# A minibinder against a plant heme peroxidase domain

The target, a plant heme peroxidase family profile domain-containing protein from Mesangiospermae: MALPVVDTDYLKEIDKARRHLRALIAYKNCAPIMLRLAWHDAGTYDKNTKTGGPNGSIRNEEEYSHGANNGLKIAINFCEELKAKVPKISYADLYQLAGVVAVEVTGGPSIDFVPGRKDSNISPKEGRLPDAKLGLFHVLPDLMITIVHNAVYHFINFISCS

The starting binder, 70 residues long: SKQEEALEEIKKFVATGKPDEKKESELKKKAKKLHKEKPNEEFRKQVIALFLVYDALIGKVNSNPLKIFQ

The two are predicted to dock like this:
């Protein structure tokens, strides 16, 4: 999916958000939950209906209360604190950037981030996130297989561009 | 190579999505040893990313995967 072009002021806001995210994640050691937040906001994408996906809708109580999202309110609250400091960034972009920074701050590979995601207040219904009984890579085929087979460099970038 | 074999082993482990502290510790120690024997930054980064994914999958709030190699 093509993301809209953003202006230079928004790019400056992204840089500011990145710096705040680096500090937060390093201080709290919260990389895993921030990565999970990015994954779970984006992982609802349904290519057939073009609904869900990385749109920040996971911030809605209806959605973060889904069983698969248990515990993610912690990460959502961290992002609310950052949103106050970087008010121009969309929630959609902030959540995906949090995942990118989580990988980078912990010493993983650098991940290109493409901004421009728009927020939605519409949450997809429960059940789009995979059941772990068959192993996560079987039920998240292109997303997790791409990360694992291609040395884990593009997980966040794939989510960022979908 | 031994590092490529270890990566496949870790990928399979992470793919289960199931907590297993003994296997987790075993694989982390193996990766650390292999990197010490033959320093390989690409291998190190991949191991770190895989265990970060594992921590996310099992629902951890906090972790510091950099410590695997310290």
């Amino acid at each position: 999916m093509a993301l809209p072009v953003v202006d230079t002021d928004y790019l400056k806001e992204i840089d500011k958000a990145r710096r705040h995210l680096r500090a937060l994640i390093a201080y709290k050691n919260c990389a895993p939950i921030m990565l999970r937040l990015a994954w779970h906001d984006a992982g609802t994408y349904d290519k057939n209906t073009k609904t869900g996906g990385p749109n920040g809708s996971i911030r809605n109580e209806e959605e973060y209360s889904h069983g698969a999202n248990n515990g993610l309110k912690i990460a959502i609250n961290f992002c609310e604190e950052l949103k106050a400091k970087v008010p121009k960034i969309s929630y959609a972009d902030l959540y995906q950037l949090a995942g990118v920074v989580a990988v980078e701050v912990t010493g993983g590979p650098s991940i290109d981030f493409v901004p421009g995601r728009k927020d939605s207040n519409i949450s997809p219904k429960e059940g789009r996130l995979p059941d772990a009984k068959l192993g996560l890579f079987h039920v998240l085929p292109d997303l997790m297989i791409t990360i694992v087979h291609n040395a884990v460099y593009h997980f966040i970038n794939f989510i960022s561009c979908s | 190579s031994k590092q490529e074999e270890a990566l496949e082993e870790i990928k399979k482990f992470v793919a289960t999505g199931k907590p297993d502290e003994k296997k987790e510790s075993e694989l982390k120690k193996k990766a650390k040893k292999l990197h010490k024997e033959k320093p390989n930054e690409e291998f190190r980064k991949q191991v770190i990313a895989l265990f970060l994914v594992y921590d996310a999958l099992i629902g951890k709030v906090n972790s510091n995967p950099l410590k695997i190699f310290q």

The site is mostly helical. Target A31, P32, L35 and V103 form a nonpolar patch, flanked by N29 on one side and by T106 and the G107–P109 loop on the other. Binder helix 3 lies across this patch, the following loop reaches target N29 and I74, helix 4 meets target T106, and helix 1 touches target F137 and V148.

All structures and binding changes here are computed predictions, not observations. Each step modifies the baseline, meaning the best design so far.

## V61T and N62Y

The V61T, N62Y variant gives a predicted gain in affinity. In the binder's loop, threonine keeps valine's branched shape and its contacts with target I33 and I74. Y62 gives up a hydrogen bond to the target K28 backbone but spreads from N29 onto C30. Binder K45 also gains target G108 and P109, and binder V53 gains target V152. Broader packing plausibly outweighs the lost bond, and both changes enter the baseline.

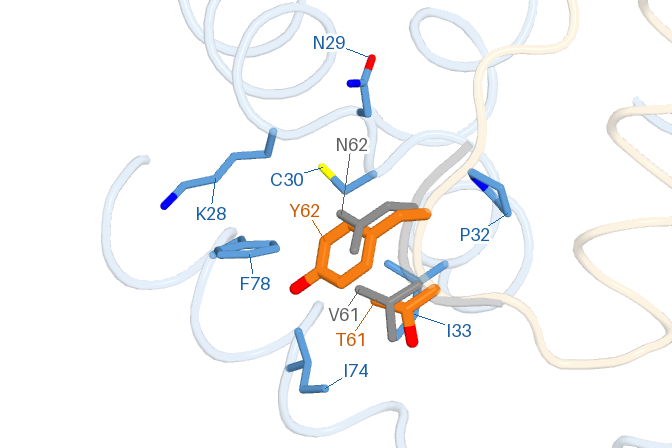
V61T and N62Y beside target N29, C30, I33 and I74, with old side chains gray, new ones orange and target residues blue. Only one of the repeated predictions is pictured each time, with dashes for its possible hydrogen bonds; the text goes by what most predictions agree on, which may be fewer bonds.

## R44K and L52I

The modeled complex suggests that R44K with L52I loosens binding. In helix 3, L52 contacts target A31, P32, L35 and V103, whereas isoleucine retains only L35, perhaps because it branches nearer the backbone. K44 also loses arginine's faint contact with target G107. The baseline stands.

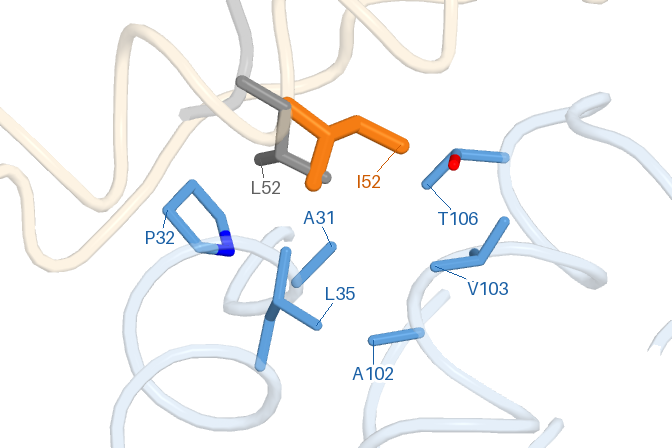
L52I beside target A31, P32, L35 and V103.

## K45L and Y62K

K45L with Y62K appears strongly detrimental to predicted binding. L45 rests on target G107 and G108 instead of G108 and P109, and binder I48 loses G107. K62 keeps target N29 but not C30, suggesting that a flexible chain replaces the ring poorly. Neither change is kept.

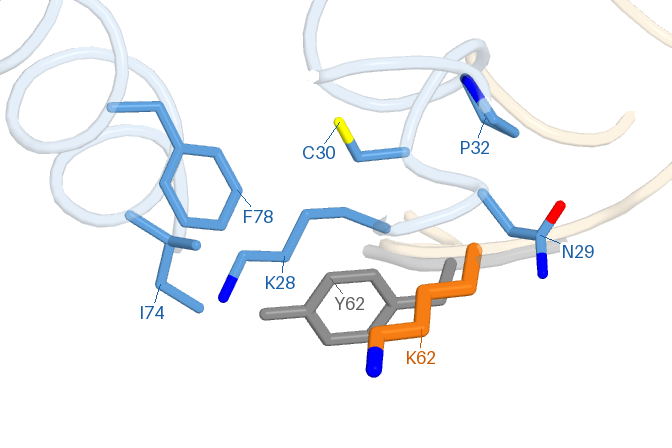
Y62K beside target N29, C30 and F78.

## K11M and Y62N

For K11M with Y62N, the computed verdict is strongly unfavorable. In helix 1, methionine reaches target V148, where the baseline's lysine has no stable contact. N62 recovers its hydrogen bond to target K28 but loses C30. The binder shifts, and its K45 and I48 lose their contacts with the target G107–P109 loop. The gains apparently fail to compensate, and the pair is dropped.

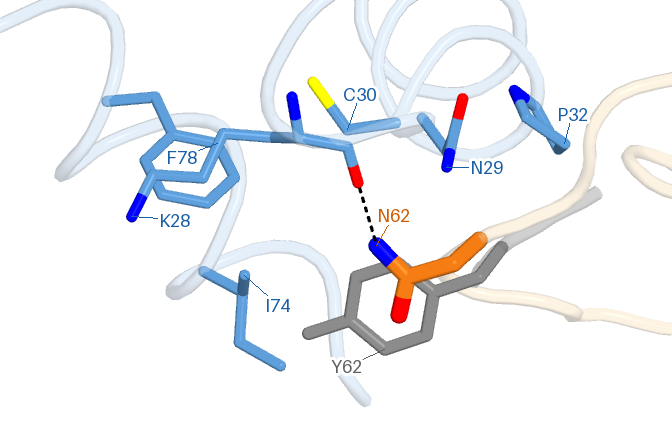
Y62N beside target K28, N29 and C30.

## L52Y and L57K

L52Y with L57K is predicted to be sharply affinity-reducing. The variant cannot be placed reliably, so its contacts are unknown. Tyrosine may crowd the nonpolar patch, while lysine brings charge where binder L57 meets target W39 and L136. Both leucines stay.

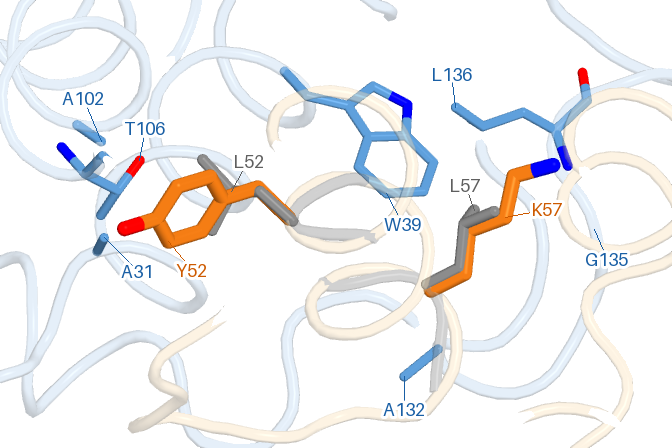
L52Y and L57K, laid onto the earlier design's pose, near target A31, W39, A102 and L136.

## K45W and Y62L

The binder bearing K45W and Y62L is expected to engage the target far less tightly than the baseline. No dependable binding geometry emerges. A bulky indole may fit poorly at target G108 and P109, and leucine may miss the ring's packing against target N29 and C30. The baseline is unchanged.

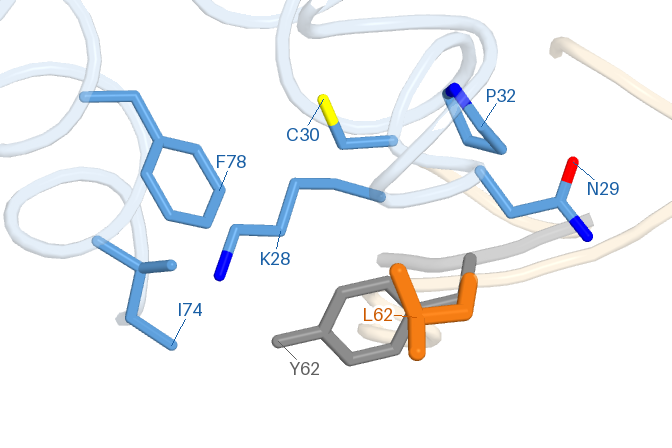
Y62L near target N29, C30 and F78.

## I48T and L57I

The I48T, L57I variant brings a predicted affinity gain. Both changes lie in helix 3. The smaller, polar T48 keeps target G107 and releases T106, while I57 trades target W39 and L136 for L140 and L143. A hydroxyl may suit the exposed glycine backbone, or isoleucine may find a better hydrophobic fit. The effects cannot be separated, and both changes join the baseline.

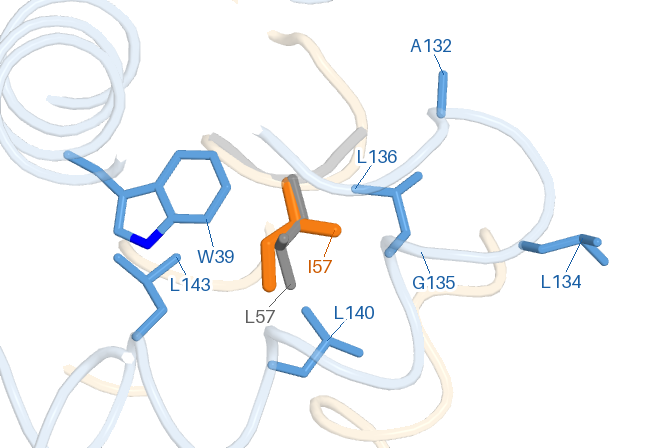
L57I among target W39, L136, L140 and L143.

## L52G and L66M

Modeling suggests that L52G with L66M greatly loosens binding. Glycine vacates the nonpolar patch, only grazing target L35, and generally destabilizes helices. In helix 4, M66 keeps target T106 and adds a backbone hydrogen bond to it, seemingly too little to offset the missing leucine. Neither change is retained.

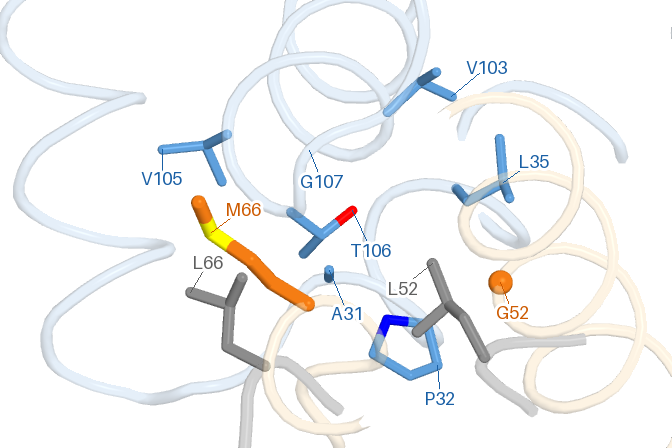
L52G and L66M near target P32, L35, V103 and T106.

## L52F and Y62L

L52F with Y62L appears highly detrimental to modeled binding. One change enlarges the side chain facing target L35 and V103, and the other removes the ring beside target C30. As in the earlier step containing Y62L, the binder's placement is uncertain, so contacts cannot explain the loss. The baseline holds.

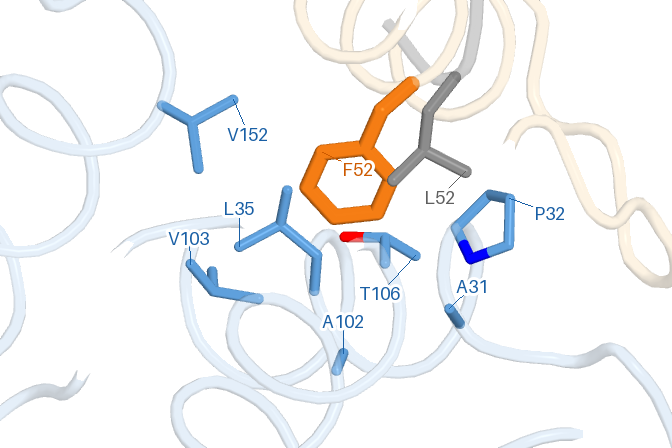
L52F near target A31, P32, L35 and V103.

## L52F and A56V

The predicted verdict on L52F with A56V is strongly unfavorable. Both helix 3 residues touch more of the target: F52 adds A102 and T106, and V56 presses on P32, L35, R36 and W39, a surface that alanine at most brushes. However, the binder shifts, its D55 leaves target P32, and its T61 leaves target I33 and I74. The added bulk seems to lever neighbors away, and the pair is discarded.

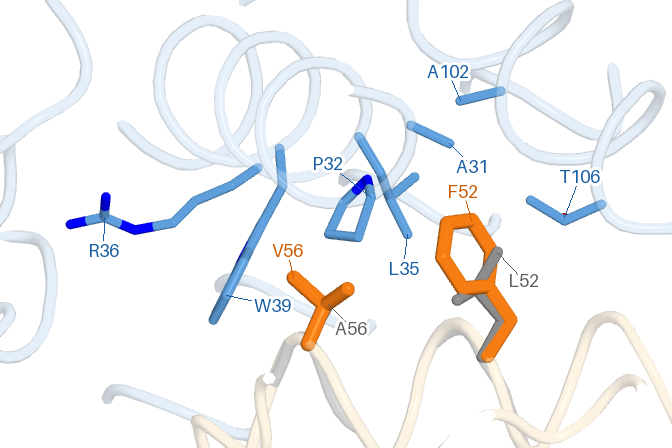
L52F and A56V near target P32, L35, W39 and A102, with the old binder laid onto the new pose.

## I57R and L66F

I57R with L66F is computed to be roughly affinity-neutral. Arginine abandons target L140 and L143 and only skims D131 and L136. Phenylalanine extends from target T106 to G107, and the binder repositions. A loss and a gain may cancel, or both positions may be tolerant. The baseline remains.

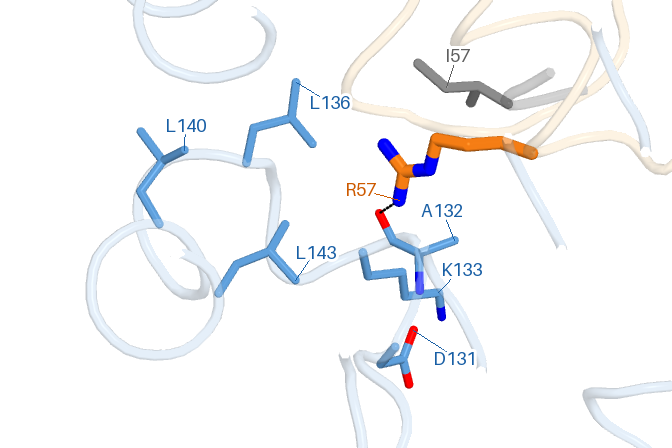
I57R near target D131, L136, L140 and L143.

## K11R and K45Y

With K11R and K45Y, the binder is predicted to hold the target much less tightly. Neither residue at binder position 11 makes a lasting contact. Y45 spans target G107 to P109, but the binder moves and its T48 loses G107, so the ring may compete for room at this loop. Both changes are set aside.

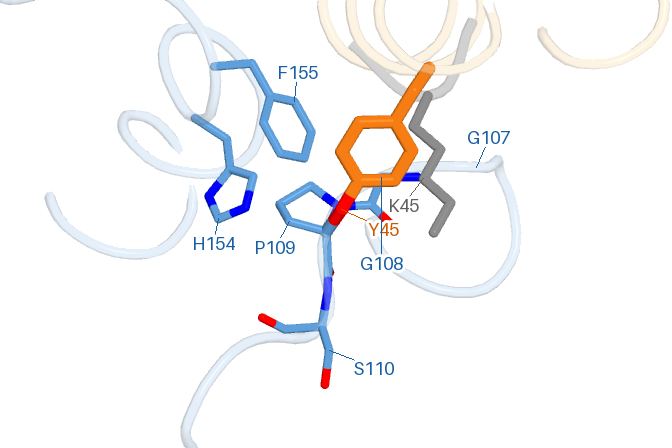
K45Y beside target G107, G108 and P109.

## K45Q and P65Y

The K45Q, P65Y variant is near parity in predicted affinity. Glutamine, slender and polar like lysine, preserves contact with target G108 and P109. In helix 4, Y65 keeps target T106 and adds P32, while binder L66 loses T106. The trade looks even, and the baseline is kept.

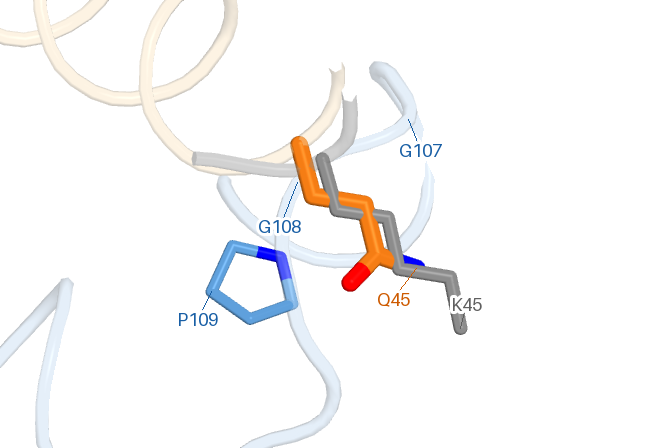
K45Q beside target G107, G108 and P109.

## K60R and S63N

The modeled complex indicates that K60R with S63N tightens binding. Local contacts in the binder's loop do not explain why: R60 still only grazes target P32 and I33, and N63 keeps the backbone hydrogen bond with target N29. Elsewhere, binder T48 exchanges packing on target G107 for a hydrogen bond to its backbone, and binder A15 and N64 gain target M144 and T106, respectively. The benefit may therefore be indirect. Both changes pass into the baseline.

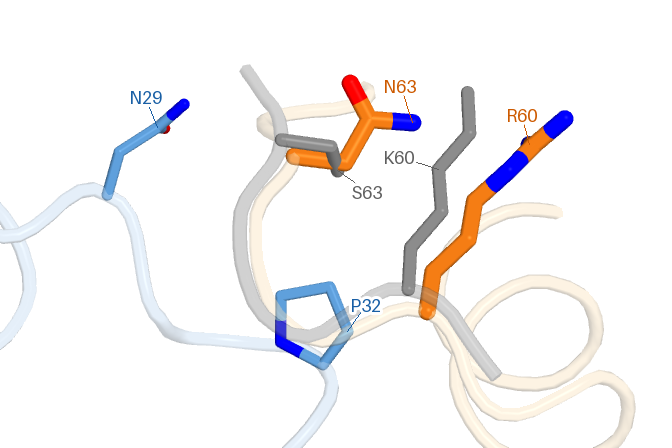
K60R and S63N beside target N29 and P32.

## T16S and K45Y

T16S with K45Y appears detrimental to predicted binding. In helix 1, S16 swaps a glancing contact with target F137 for equally faint ones with G135 and L136. Y45 sits on target G107 rather than G108, and binder A15 and N64 lose target M144 and T106. A ring at this loop may again disturb the fit, and the pair is not adopted.

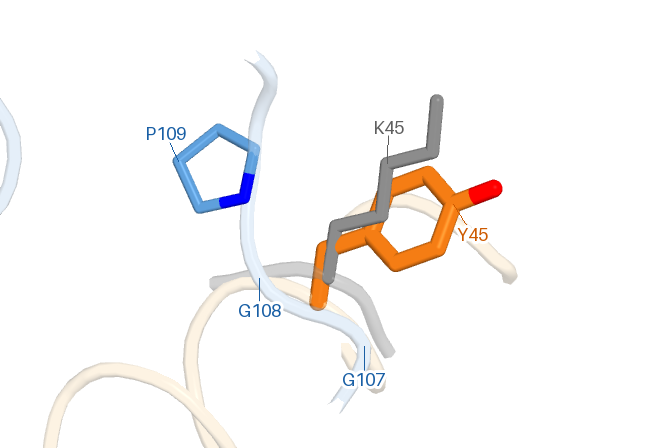
K45Y near target G107, G108 and P109.

## K11E and L52I

The prediction classes K11E with L52I as affinity-reducing. In this baseline K11 lies against target V148, whereas glutamate only brushes target Y153. I52 retains target A31, P32 and L35 but misses A102 and V103, again suggesting too little reach. Binder A15 loses target M144, and binder T48 loses its hydrogen bond, reverting to packing on target G107. Neither change is kept.

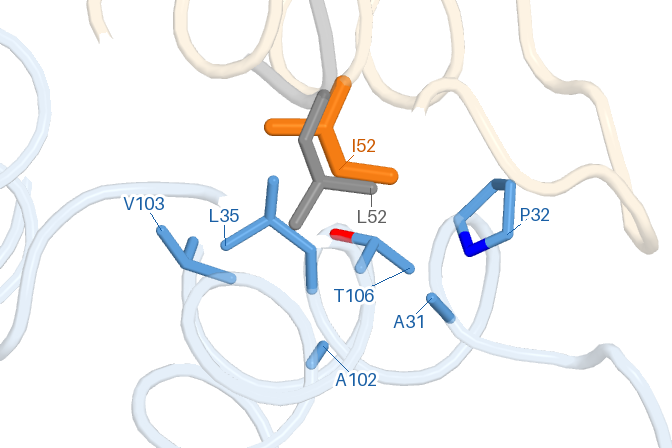
L52I beside target A31, P32, L35, A102 and V103.

## What this target wants from a binder

The best design carries I48T, L57I, K60R, V61T, N62Y and S63N. It is predicted to bind far better than the start, with a confidently modeled interface.

Its sequence: SKQEEALEEIKKFVATGKPDEKKESELKKKAKKLHKEKPNEEFRKQVTALFLVYDAIIGRTYNNPLKIFQ

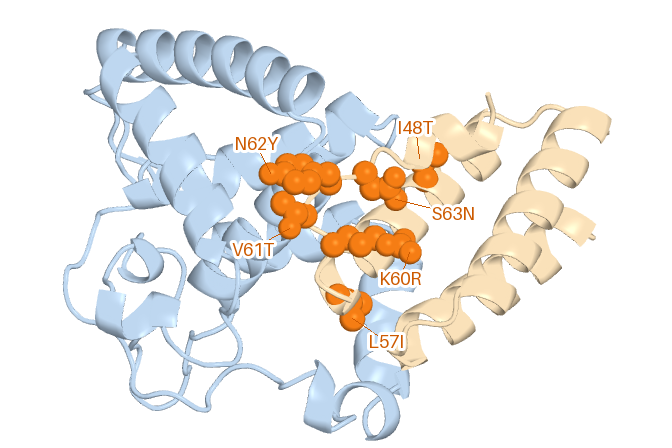
The whole final complex, with the target pale blue, the binder pale orange and side chains that differ from the start as orange spheres.

Because the changes come in pairs, preferences at single positions are inferences. The predictions most consistently favor leucine at binder position 52, against target A31, P32, L35, A102 and V103, since variants with glycine, isoleucine or an aromatic residue there all fare worse. They also favor tyrosine at 62, against target N29, C30 and F78, over asparagine, lysine or leucine.

At the target's glycine loop, the favored binder side chains are polar: R44 and T48 hydrogen-bond to the backbone of target G107, and position 45 suits a slender lysine or glutamine. Around the center, the best design keeps a small A56, a hydrophobic I57 against target W39 and M144, T61 against target I33 and I74, and a backbone hydrogen bond from N63 to target N29. Its K11 and A15 rest on target V148 and M144, while positions 65 and 66, beside target T106, seem more permissive.

The predictions argue against leucine or aromatic rings at 45, against enlarging 52 and 56 together, and against any local gain in contact that pulls the rest of the binder off the target.